The target is a bacterial response regulator transcription factor.

Target sequence: MISKDYKVLVVDDEDEVREMIRRILRFSNYQVIEARDGDEGLQKAVDEKPDLITLDIMMPGKDGFRLCAELKQHAATKHIPVVVLTVAGSRKKAMNAGADYYMNKLFSIDEFVKVINHLVGRRPSEQPSA

Starting nanobody, numbered sequentially rather than by an antibody scheme: QVQLQESGGGLVQAGGSLRLSCAASGTTISNAYSGWYRQAPGKEREFVATIKRRGSTYYADSVKGRFTISRDNAKNTVYLQMNSLKPEDTAVYYCAVGKRSGDEGTLFSAYWGQGTQVTVSS

This is the structural model for those sequences.
Amino acid sequence: MISKDYKVLVVDDEDEVREMIRRILRFSNYQVIEARDGDEGLQKAVDEKPDLITLDIMMPGKDGFRLCAELKQHAATKHIPVVVLTVAGSRKKAMNAGADYYMNKLFSIDEFVKVINHLVGRRPSEQPSA
Amino acid sequence: QVQLQESGGGLVQAGGSLRLSCAASGTTISNAYSGWYRQAPGKEREFVATIKRRGSTYYADSVKGRFTISRDNAKNTVYLQMNSLKPEDTAVYYCAVGKRSGDEGTLFSAYWGQGTQVTVSS
Repeated sequence: MISKDYKVLVVDDEDEVREMIRRILRFSNYQVIEARDGDEGLQKAVDEKPDLITLDIMMPGKDGFRLCAELKQHAATKHIPVVVLTVAGSRKKAMNAGADYYMNKLFSIDEFVKVINHLVGRRPSEQPSA
Repeated sequence: QVQLQESGGGLVQAGGSLRLSCAASGTTISNAYSGWYRQAPGKEREFVATIKRRGSTYYADSVKGRFTISRDNAKNTVYLQMNSLKPEDTAVYYCAVGKRSGDEGTLFSAYWGQGTQVTVSS
């Protein structure tokens, strides 16, 4: 059997938050692409075709709700699962914008990785041992 | 250990103002997410405002233009200035801090204050 290399795009304007998320995902054997704002996020989603996107709502300029809606309308990206990661507590707005999952940034690492694994369709045999 | 102490709540008439304070100990508030949440009886806790490490702010739509979050790093304190208060702002207000871990593999540990009651009468 051939294991798929999964790629995640992380969109967040805070360098330290992106670095932490990148380390968590790389530990779980994900390839990681980063974007610092909504325009860069959209462009990289089109160009790099990630298997999943995590995005923050609270970004300067194009906020994450608008980015999510644009991703779900764009032919090249509309099929990619989108996880909204934010401290802002609006699950309803995230789901209305087309998000596949909403998660508060004050989350447990174990829950975060489990959600990502599920949404990309990762089999248990492809996951690190607990 | 991280401790958060809210103050400044109370009873106020609609159109009035209150200023909430959240004094933190056991963490440096400028290196963390800090913010305010609120919970009305029978409802889920909802986001009100946050101030990011670099000082940028974000607000719930329901409070934009009326509430202002700020931070005094010297006092290790976060504030919420609430103007033009409405009865629907009535809730217990909680200060929250998301402390970053220095350890690889840990994202945030969440700390909450005990809450302060804000009651806005018509």

All structures and outcomes here come from computed predictions, not from measurements of binding.

## Candidate 1

How does mutating the binder's Tyr58 to Glu and Thr106 to Asn affect binding strength?

Predicted binding strength decreases. In the starting design, Tyr58 in CDR2 rests against target Met58, while Thr106 in CDR3 only grazes target Met20 and Ile109. The candidate cannot be placed reliably on the target, so its contacts offer no explanation and neither mutation can be blamed alone. The starting design remains the parent, the design on which the next mutations are made.

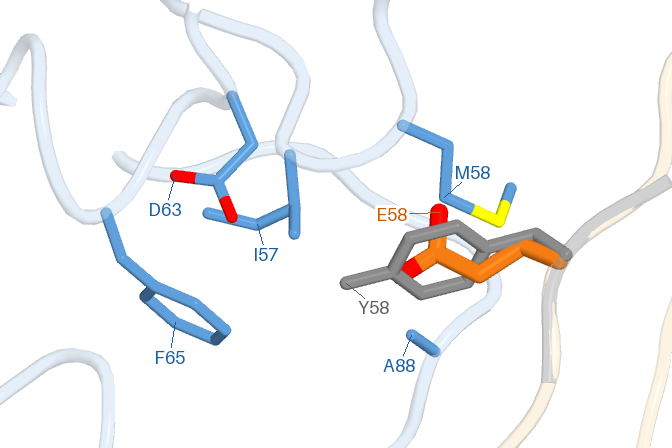
Tyr58 to Glu, laid onto the parent's pose near target Ile57, Met58 and Ala88, with the old side chain gray, the new one orange and target residues blue. Here and below, any dashes link polar atoms that lie close in one sampled model; the description keeps to bonds found in a majority of the models.

## Candidate 2

What is the net effect of changing the parent's Arg100 to Leu and Glu104 to Ser?

A net gain in predicted binding. Both positions lie in CDR3. Arg100 leans on target Met20, whereas Leu100 settles against Glu16 and Val17 of the same helix, where a nonpolar side chain may suit the valine. Position 104 goes from no lasting contact to a light touch on target Ile24. Elsewhere, binder Arg53 gains packing with target Glu16, and binder Phe108 leaves target Met20. Both mutations carry forward, their separate contributions unknown.

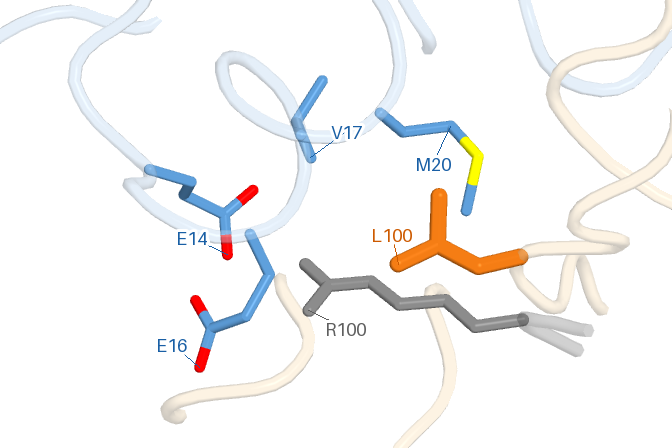
Arg100 to Leu beside target Glu16, Val17 and Met20.

## Candidate 3

Is a binder with Arg54 to Ser and Tyr58 to Glu worse than the parent?

No, their predicted binding is comparable. In CDR2, position 54 only skims the target either way. Glu58 loses the tyrosine's contact with target Ile57, but keeps target Met58, reaches Ala88 and hydrogen bonds to Ser90. These exchanges may cancel out, and glutamate is evidently tolerated here in this setting. The parent is retained.

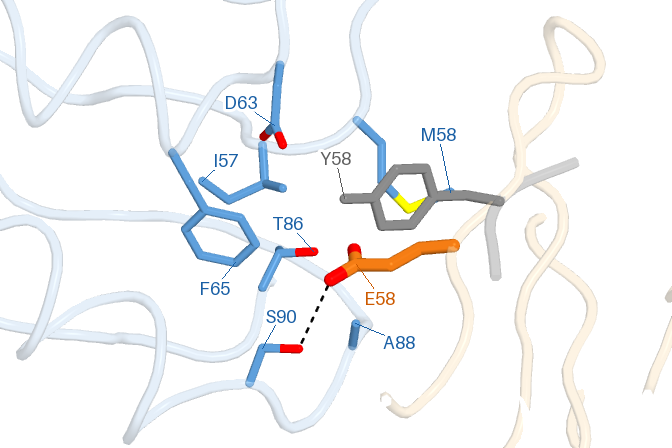
Tyr58 to Glu among target Ile57, Met58, Ala88 and Ser90.

## Candidate 4

Do Phe108 to Glu and Ala110 to Ile leave the binder better or worse than the parent?

Far worse, according to the prediction. In the parent, these CDR3 residues lie against target Lys105 and Leu106, respectively. The candidate has no dependable bound structure. Glutamate might seem a natural partner for lysine, but it may put a charge where nonpolar packing is needed; the branched isoleucine could also fit poorly. Both are dropped.

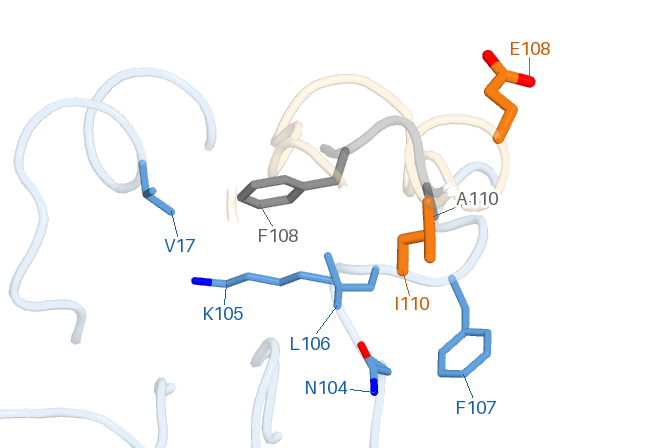
Phe108 to Glu and Ala110 to Ile, laid onto the parent's pose by target Lys105 and Leu106.

## Candidate 5

What happens to binding when the binder takes Thr106 to Asn and Leu107 to Asp?

It likely goes down. Leu107 in CDR3 sits among target Ile21, Leu85 and Ile109, while Thr106 makes only glancing contacts. The candidate's placement is uncertain, but burying aspartate among those hydrocarbon side chains would strip water from its charge without supplying a partner. That is a plausible cause, though not an isolated one. The parent stays.

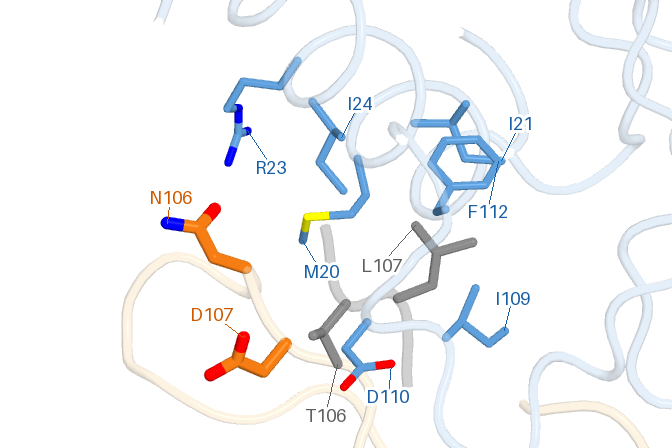
Leu107 to Asp and Thr106 to Asn, laid onto the parent's pose near target Ile21, Ile24 and Ile109.

## Candidate 6

How do the binder mutations Tyr33 to Phe and Lys52 to Tyr affect complex formation?

It is predicted to be strongly disfavoured. The parent's Lys52, in CDR2, forms salt bridges with target Asp13 and Asp56 and a hydrogen bond to the backbone of target Met58. Its Tyr33, in CDR1, hydrogen bonds to target Glu14. The mutations remove both the positive charge and the hydroxyl serving this acidic patch, which probably explains why no convincing complex emerges. Neither is kept.

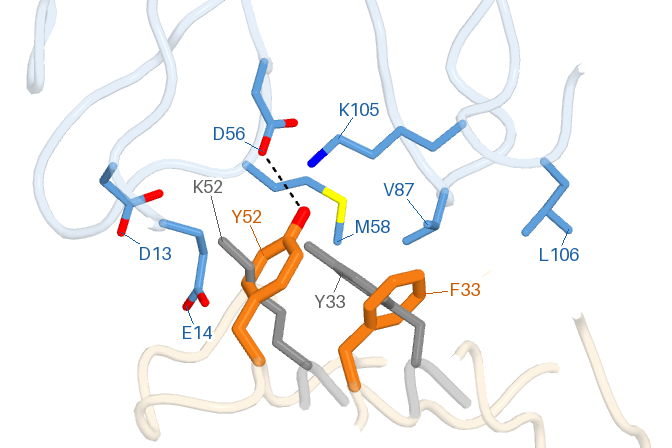
Lys52 to Tyr and Tyr33 to Phe with target Asp13, Glu14, Asp56 and Met58.

## Candidate 7

What impact do Val97 to Leu and Thr106 to Ser, both in CDR3, have on binding strength?

Predicted strength is essentially unaffected. Neither residue at binder position 97 holds a contact with the target. Ser106 still brushes target Ile109 and loses only a faint touch on Ile24. Little seems to be at stake in these conservative swaps, and the parent is unchanged.

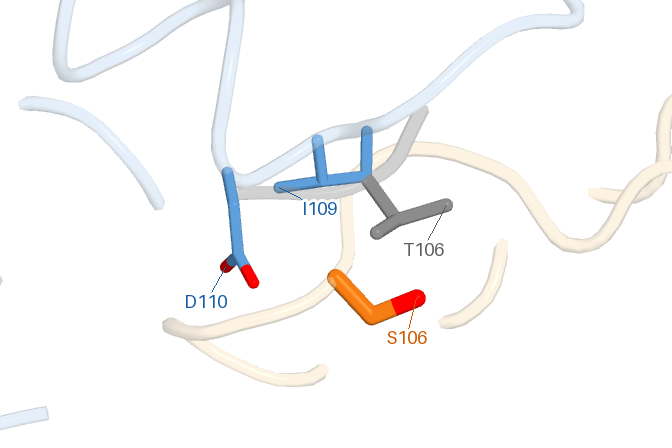
Thr106 to Ser near target Ile109 and Asp110.

## Candidate 8

What is the net result of changing the parent's Arg54 to Thr and Leu107 to Val?

A net loss in predicted binding. Val107 meets target Phe107 but gives up the leucine's contacts with target Ile21, Leu85 and Ile109. Thr54 loses only a marginal touch on target Glu14. This suggests that binder position 107 needs reach as well as nonpolar character. The candidate is set aside.

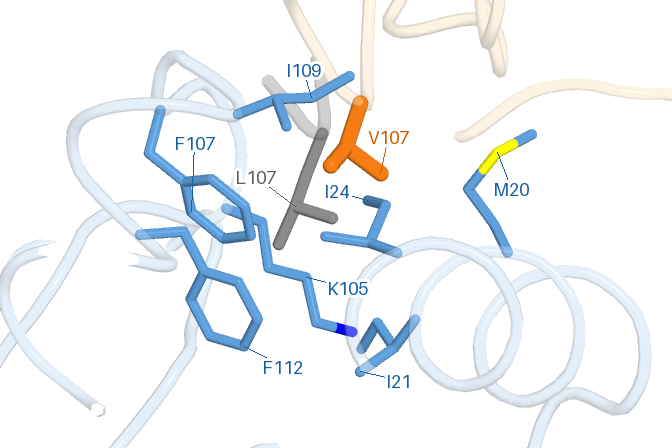
Leu107 to Val among target Ile21, Phe107 and Ile109.

## Candidate 9

Does a nanobody with Tyr33 to Leu and Leu107 to Tyr bind worse than the parent?

Yes, it is predicted to, and its position on the target is unresolved. Leucine cannot reproduce Tyr33's hydrogen bond to target Glu14 and may cover target Met58 and Val87 less well. Tyrosine at 107 may be too bulky or polar for the leucine's hydrophobic site. Either could be responsible, and the parent stays.

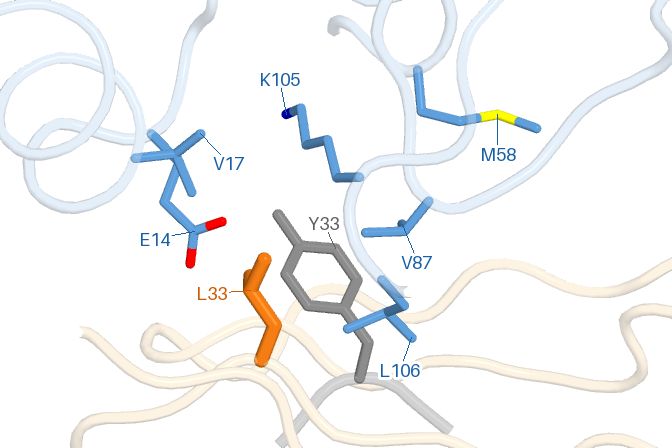
Tyr33 to Leu with target Glu14, Met58 and Val87.

## Candidate 10

Is the binder better or worse after Val97 to Lys and Gly105 to Thr?

Worse, as modelled. Of these CDR3 positions, 97 still has no stable target contact, while 105 goes from grazing target Ile24 and Ile109 to grazing only the latter. Binder Arg53 loses packing with target Glu16, and binder Phe108 gains target Val17. These shifts do not clearly explain the loss. Neither mutation is kept.

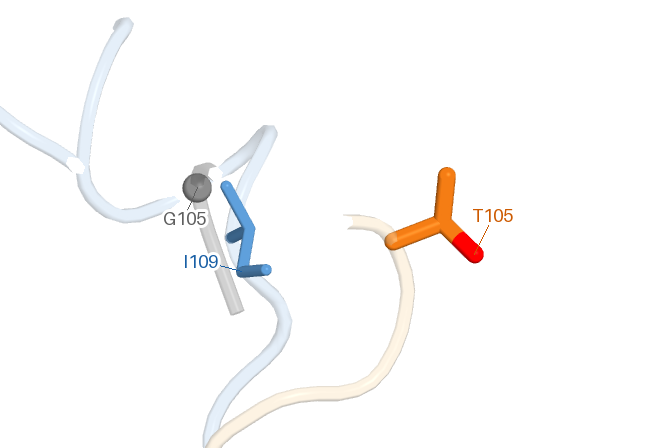
Gly105 to Thr near target Ile109, with the parent laid onto the candidate's pose.

## Candidate 11

What happens to binding with Gly98 to Tyr and Thr106 to Asn in CDR3?

It likely goes up. Gly98 scarcely reaches target Leu106, whereas the tyrosine lies against both Val87 and Leu106, apparently filling unused space. Binder Asn106 contacts target Phe107 and hydrogen bonds to the backbone of target Ser108. Next door, binder Leu107 gains packing and a backbone-to-backbone hydrogen bond with target Phe107. Asn106 also appears in two earlier losing candidates, so its value may depend on its neighbours. The pair joins the parent.

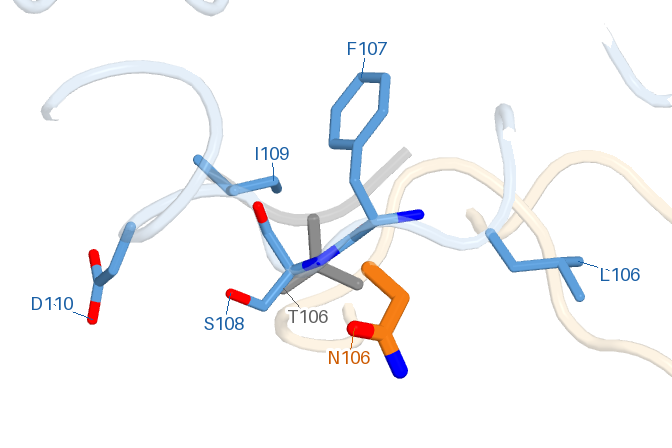
Thr106 to Asn beside target Phe107, Ser108 and Ile109.

## Candidate 12

What do the binder mutations Phe108 to Met and Ala110 to Leu mean for complex formation?

It is predicted to be favoured. Met108 keeps the packing against target Lys105 and adds a hydrogen bond between their backbones. Leu110 offers target Leu106 a larger nonpolar partner. The gain comes although binder Asn106 loses its bond to target Ser108 and binder Lys52 now sits near the like-charged target Lys105. Compared with the earlier glutamate and isoleucine, this flexible, uncharged pair may fit the target loop more easily. Both carry forward.

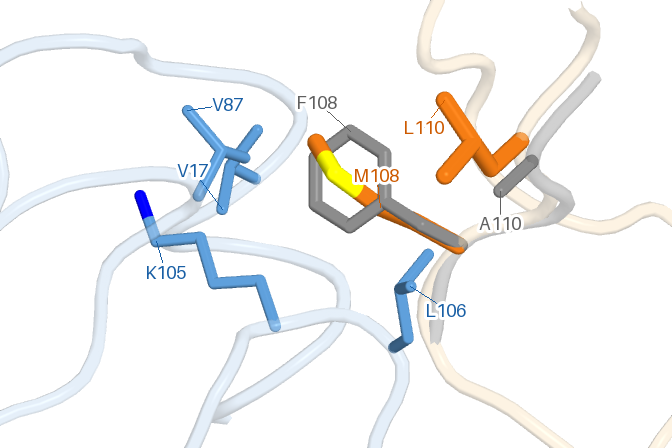
Phe108 to Met and Ala110 to Leu with target Lys105 and Leu106.

## Candidate 13

How does binding strength respond to Arg53 to Leu in CDR2 and Gly102 to Tyr in CDR3?

Predicted strength increases. Leu53 gives up the arginine's salt bridges with target Glu14 and Glu16, keeping only packing against Glu14. Tyr102 reaches target Met20, where glycine has no steady contact. Binder Phe47 also gains target Met58, and binder Tyr58 gains packing and a hydrogen bond at target Met59. The new contacts may outweigh salt bridges that must compete with water. This candidate becomes the parent.

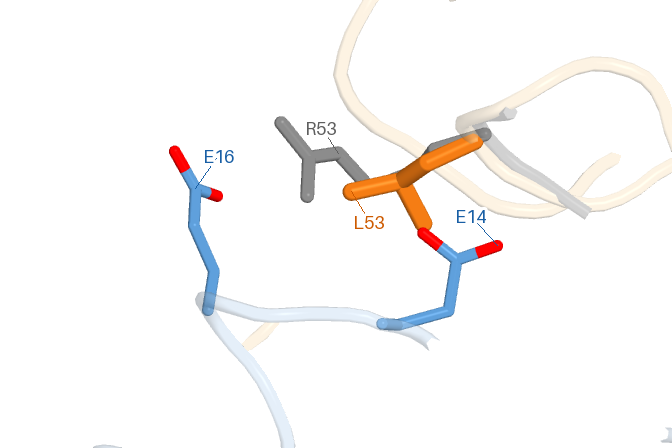
Arg53 to Leu beside target Glu14 and Glu16.

## Candidate 14

What is the net effect of altering the parent's Tyr58 to Leu and Tyr98 to Phe?

A net loss is predicted. Phe98 preserves the contacts with target Val87 and Leu106. Leu58 touches target Met58 and Ala88, but loses both the packing against Met59 and the hydrogen bond to its backbone. Binder Phe47 also parts from target Met58, and binder Lys64 nears the like-charged target Lys93. The contacts point toward position 58 without proving it. The parent keeps both tyrosines.

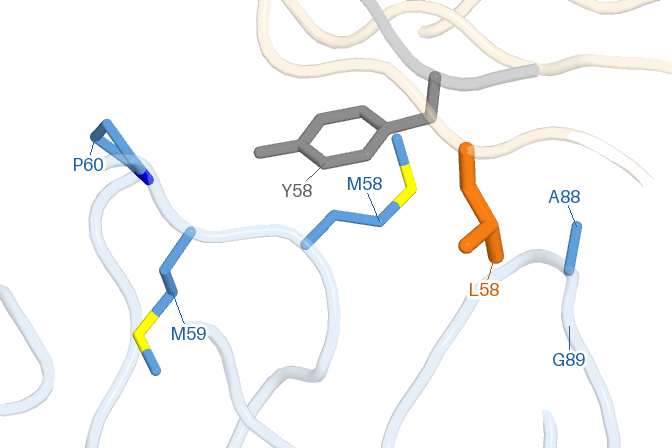
Tyr58 to Leu near target Met58, Met59 and Ala88.

## Candidate 15

Is a binder carrying Arg54 to Ser and Ser109 to Thr weaker than the parent?

No, they are predicted to be comparable. Ser54 retains the backbone hydrogen bond to target Glu14 and replaces the arginine's packing with side-chain hydrogen bonding, seemingly an even trade. In CDR3, position 109 only brushes target Leu106 either way. Neither mutation is adopted.

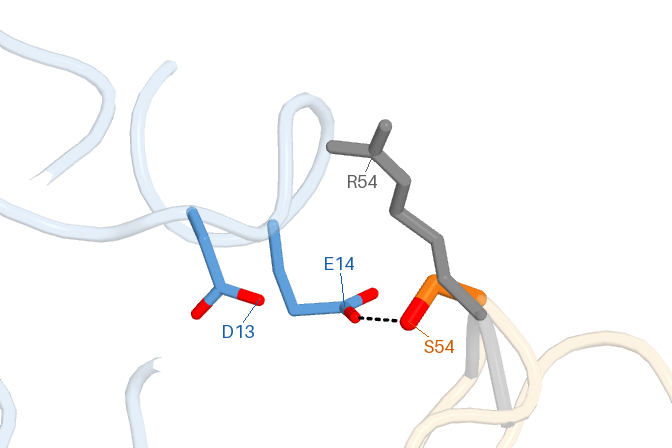
Arg54 to Ser beside target Asp13 and Glu14.

## Candidate 16

Do Ser56 to Asp and Asn106 to Gln make the binder better or worse?

Neither; predicted binding looks about equal. Asp56, in CDR2, brings negative charge near target Asp13 and Glu14, perhaps screened by water. Gln106 still contacts target Phe107 and bonds to the backbone of target Leu106, but loses the hydrogen bond to Phe107. Binder Tyr58 also loses its bond to target Met59, suggesting that this bond alone is not decisive. The parent stands.

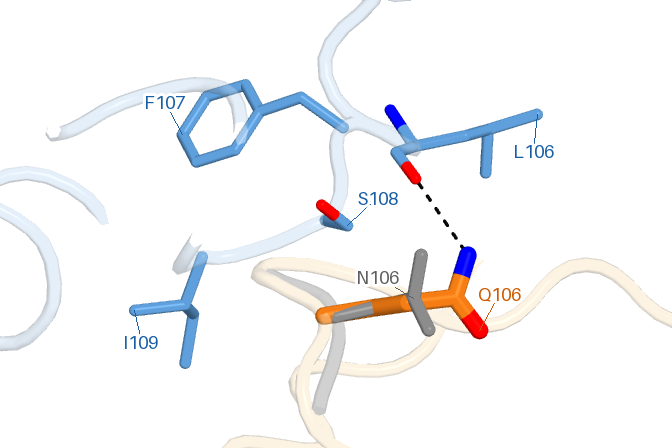
Asn106 to Gln with target Leu106, Phe107 and Ser108.

## Candidate 17

What happens to binding when the parent takes Arg54 to His and Gly105 to Tyr?

It likely stays put. His54 preserves the contacts with target Glu14 and adds a hydrogen bond to Glu16. Tyr105 makes the same backbone hydrogen bond with target Ile109 as glycine does. Both positions bond through their backbones, which may explain the tolerance. New polar contacts from binder Tyr33 and Lys52 to target Glu14 bring no evident benefit, and the parent is retained.

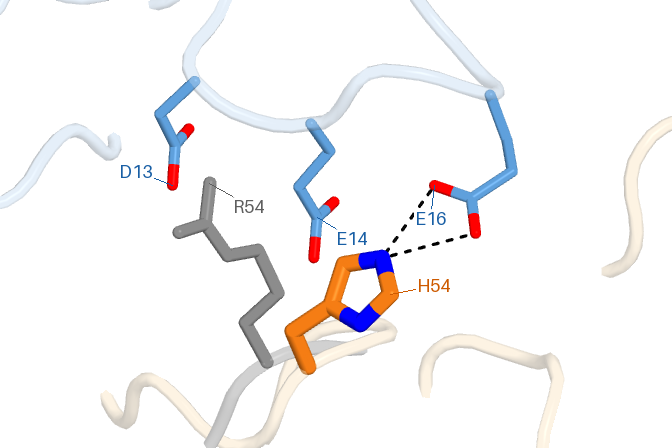
Arg54 to His near target Asp13, Glu14 and Glu16.

## The resulting design

Which design comes out best?

Candidate 13, which is predicted to bind far better than the starting nanobody and has a confidently modelled interface. It carries Arg53 to Leu, Gly98 to Tyr, Arg100 to Leu, Gly102 to Tyr, Glu104 to Ser, Thr106 to Asn, Phe108 to Met and Ala110 to Leu.

Final sequence: QVQLQESGGGLVQAGGSLRLSCAASGTTISNAYSGWYRQAPGKEREFVATIKLRGSTYYADSVKGRFTISRDNAKNTVYLQMNSLKPEDTAVYYCAVYKLSYDSGNLMSLYWGQGTQVTVSS

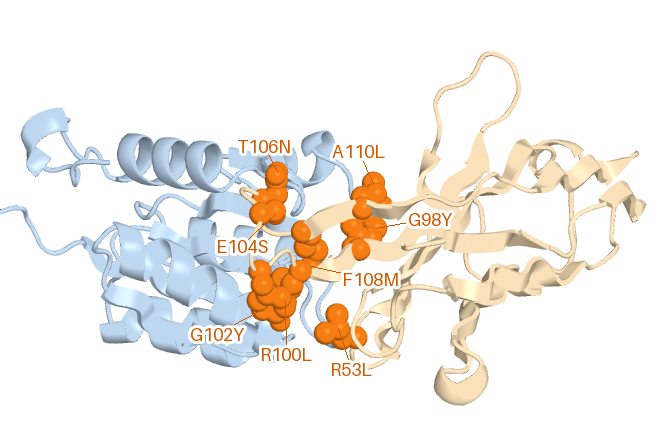
The final complex, with the target pale blue, the binder pale orange and side chains that differ from the start as orange spheres.

What does this target want from a binder?

The predictions favour a largely nonpolar CDR3 face. Binder Leu100 and Tyr102 cover the target helix around Val17 and Met20, Leu107 reaches target Met20, Ile21 and Phe107, and Tyr98 and Leu110 meet target Leu106. Binder residues 105 to 108 also hydrogen bond along the target's backbone from Lys105 to Ile109, with an amide side chain suiting binder position 106 and methionine suiting 108.

Outside CDR3, they favour keeping Lys52 opposite target Asp13 and Asp56, Tyr33 among target Glu14, Val87 and Lys105, and Tyr58 against target Met58 and Met59. Positive charge appears dispensable at binder positions 53 and 54, and 54 accepts serine or histidine.

The predictions argue against acidic residues at binder positions 107 and 108, a shorter or aromatic replacement for Leu107, and removing the Lys52 charge together with the Tyr33 hydroxyl. Because every candidate changes two residues, these preferences at single positions remain inferences.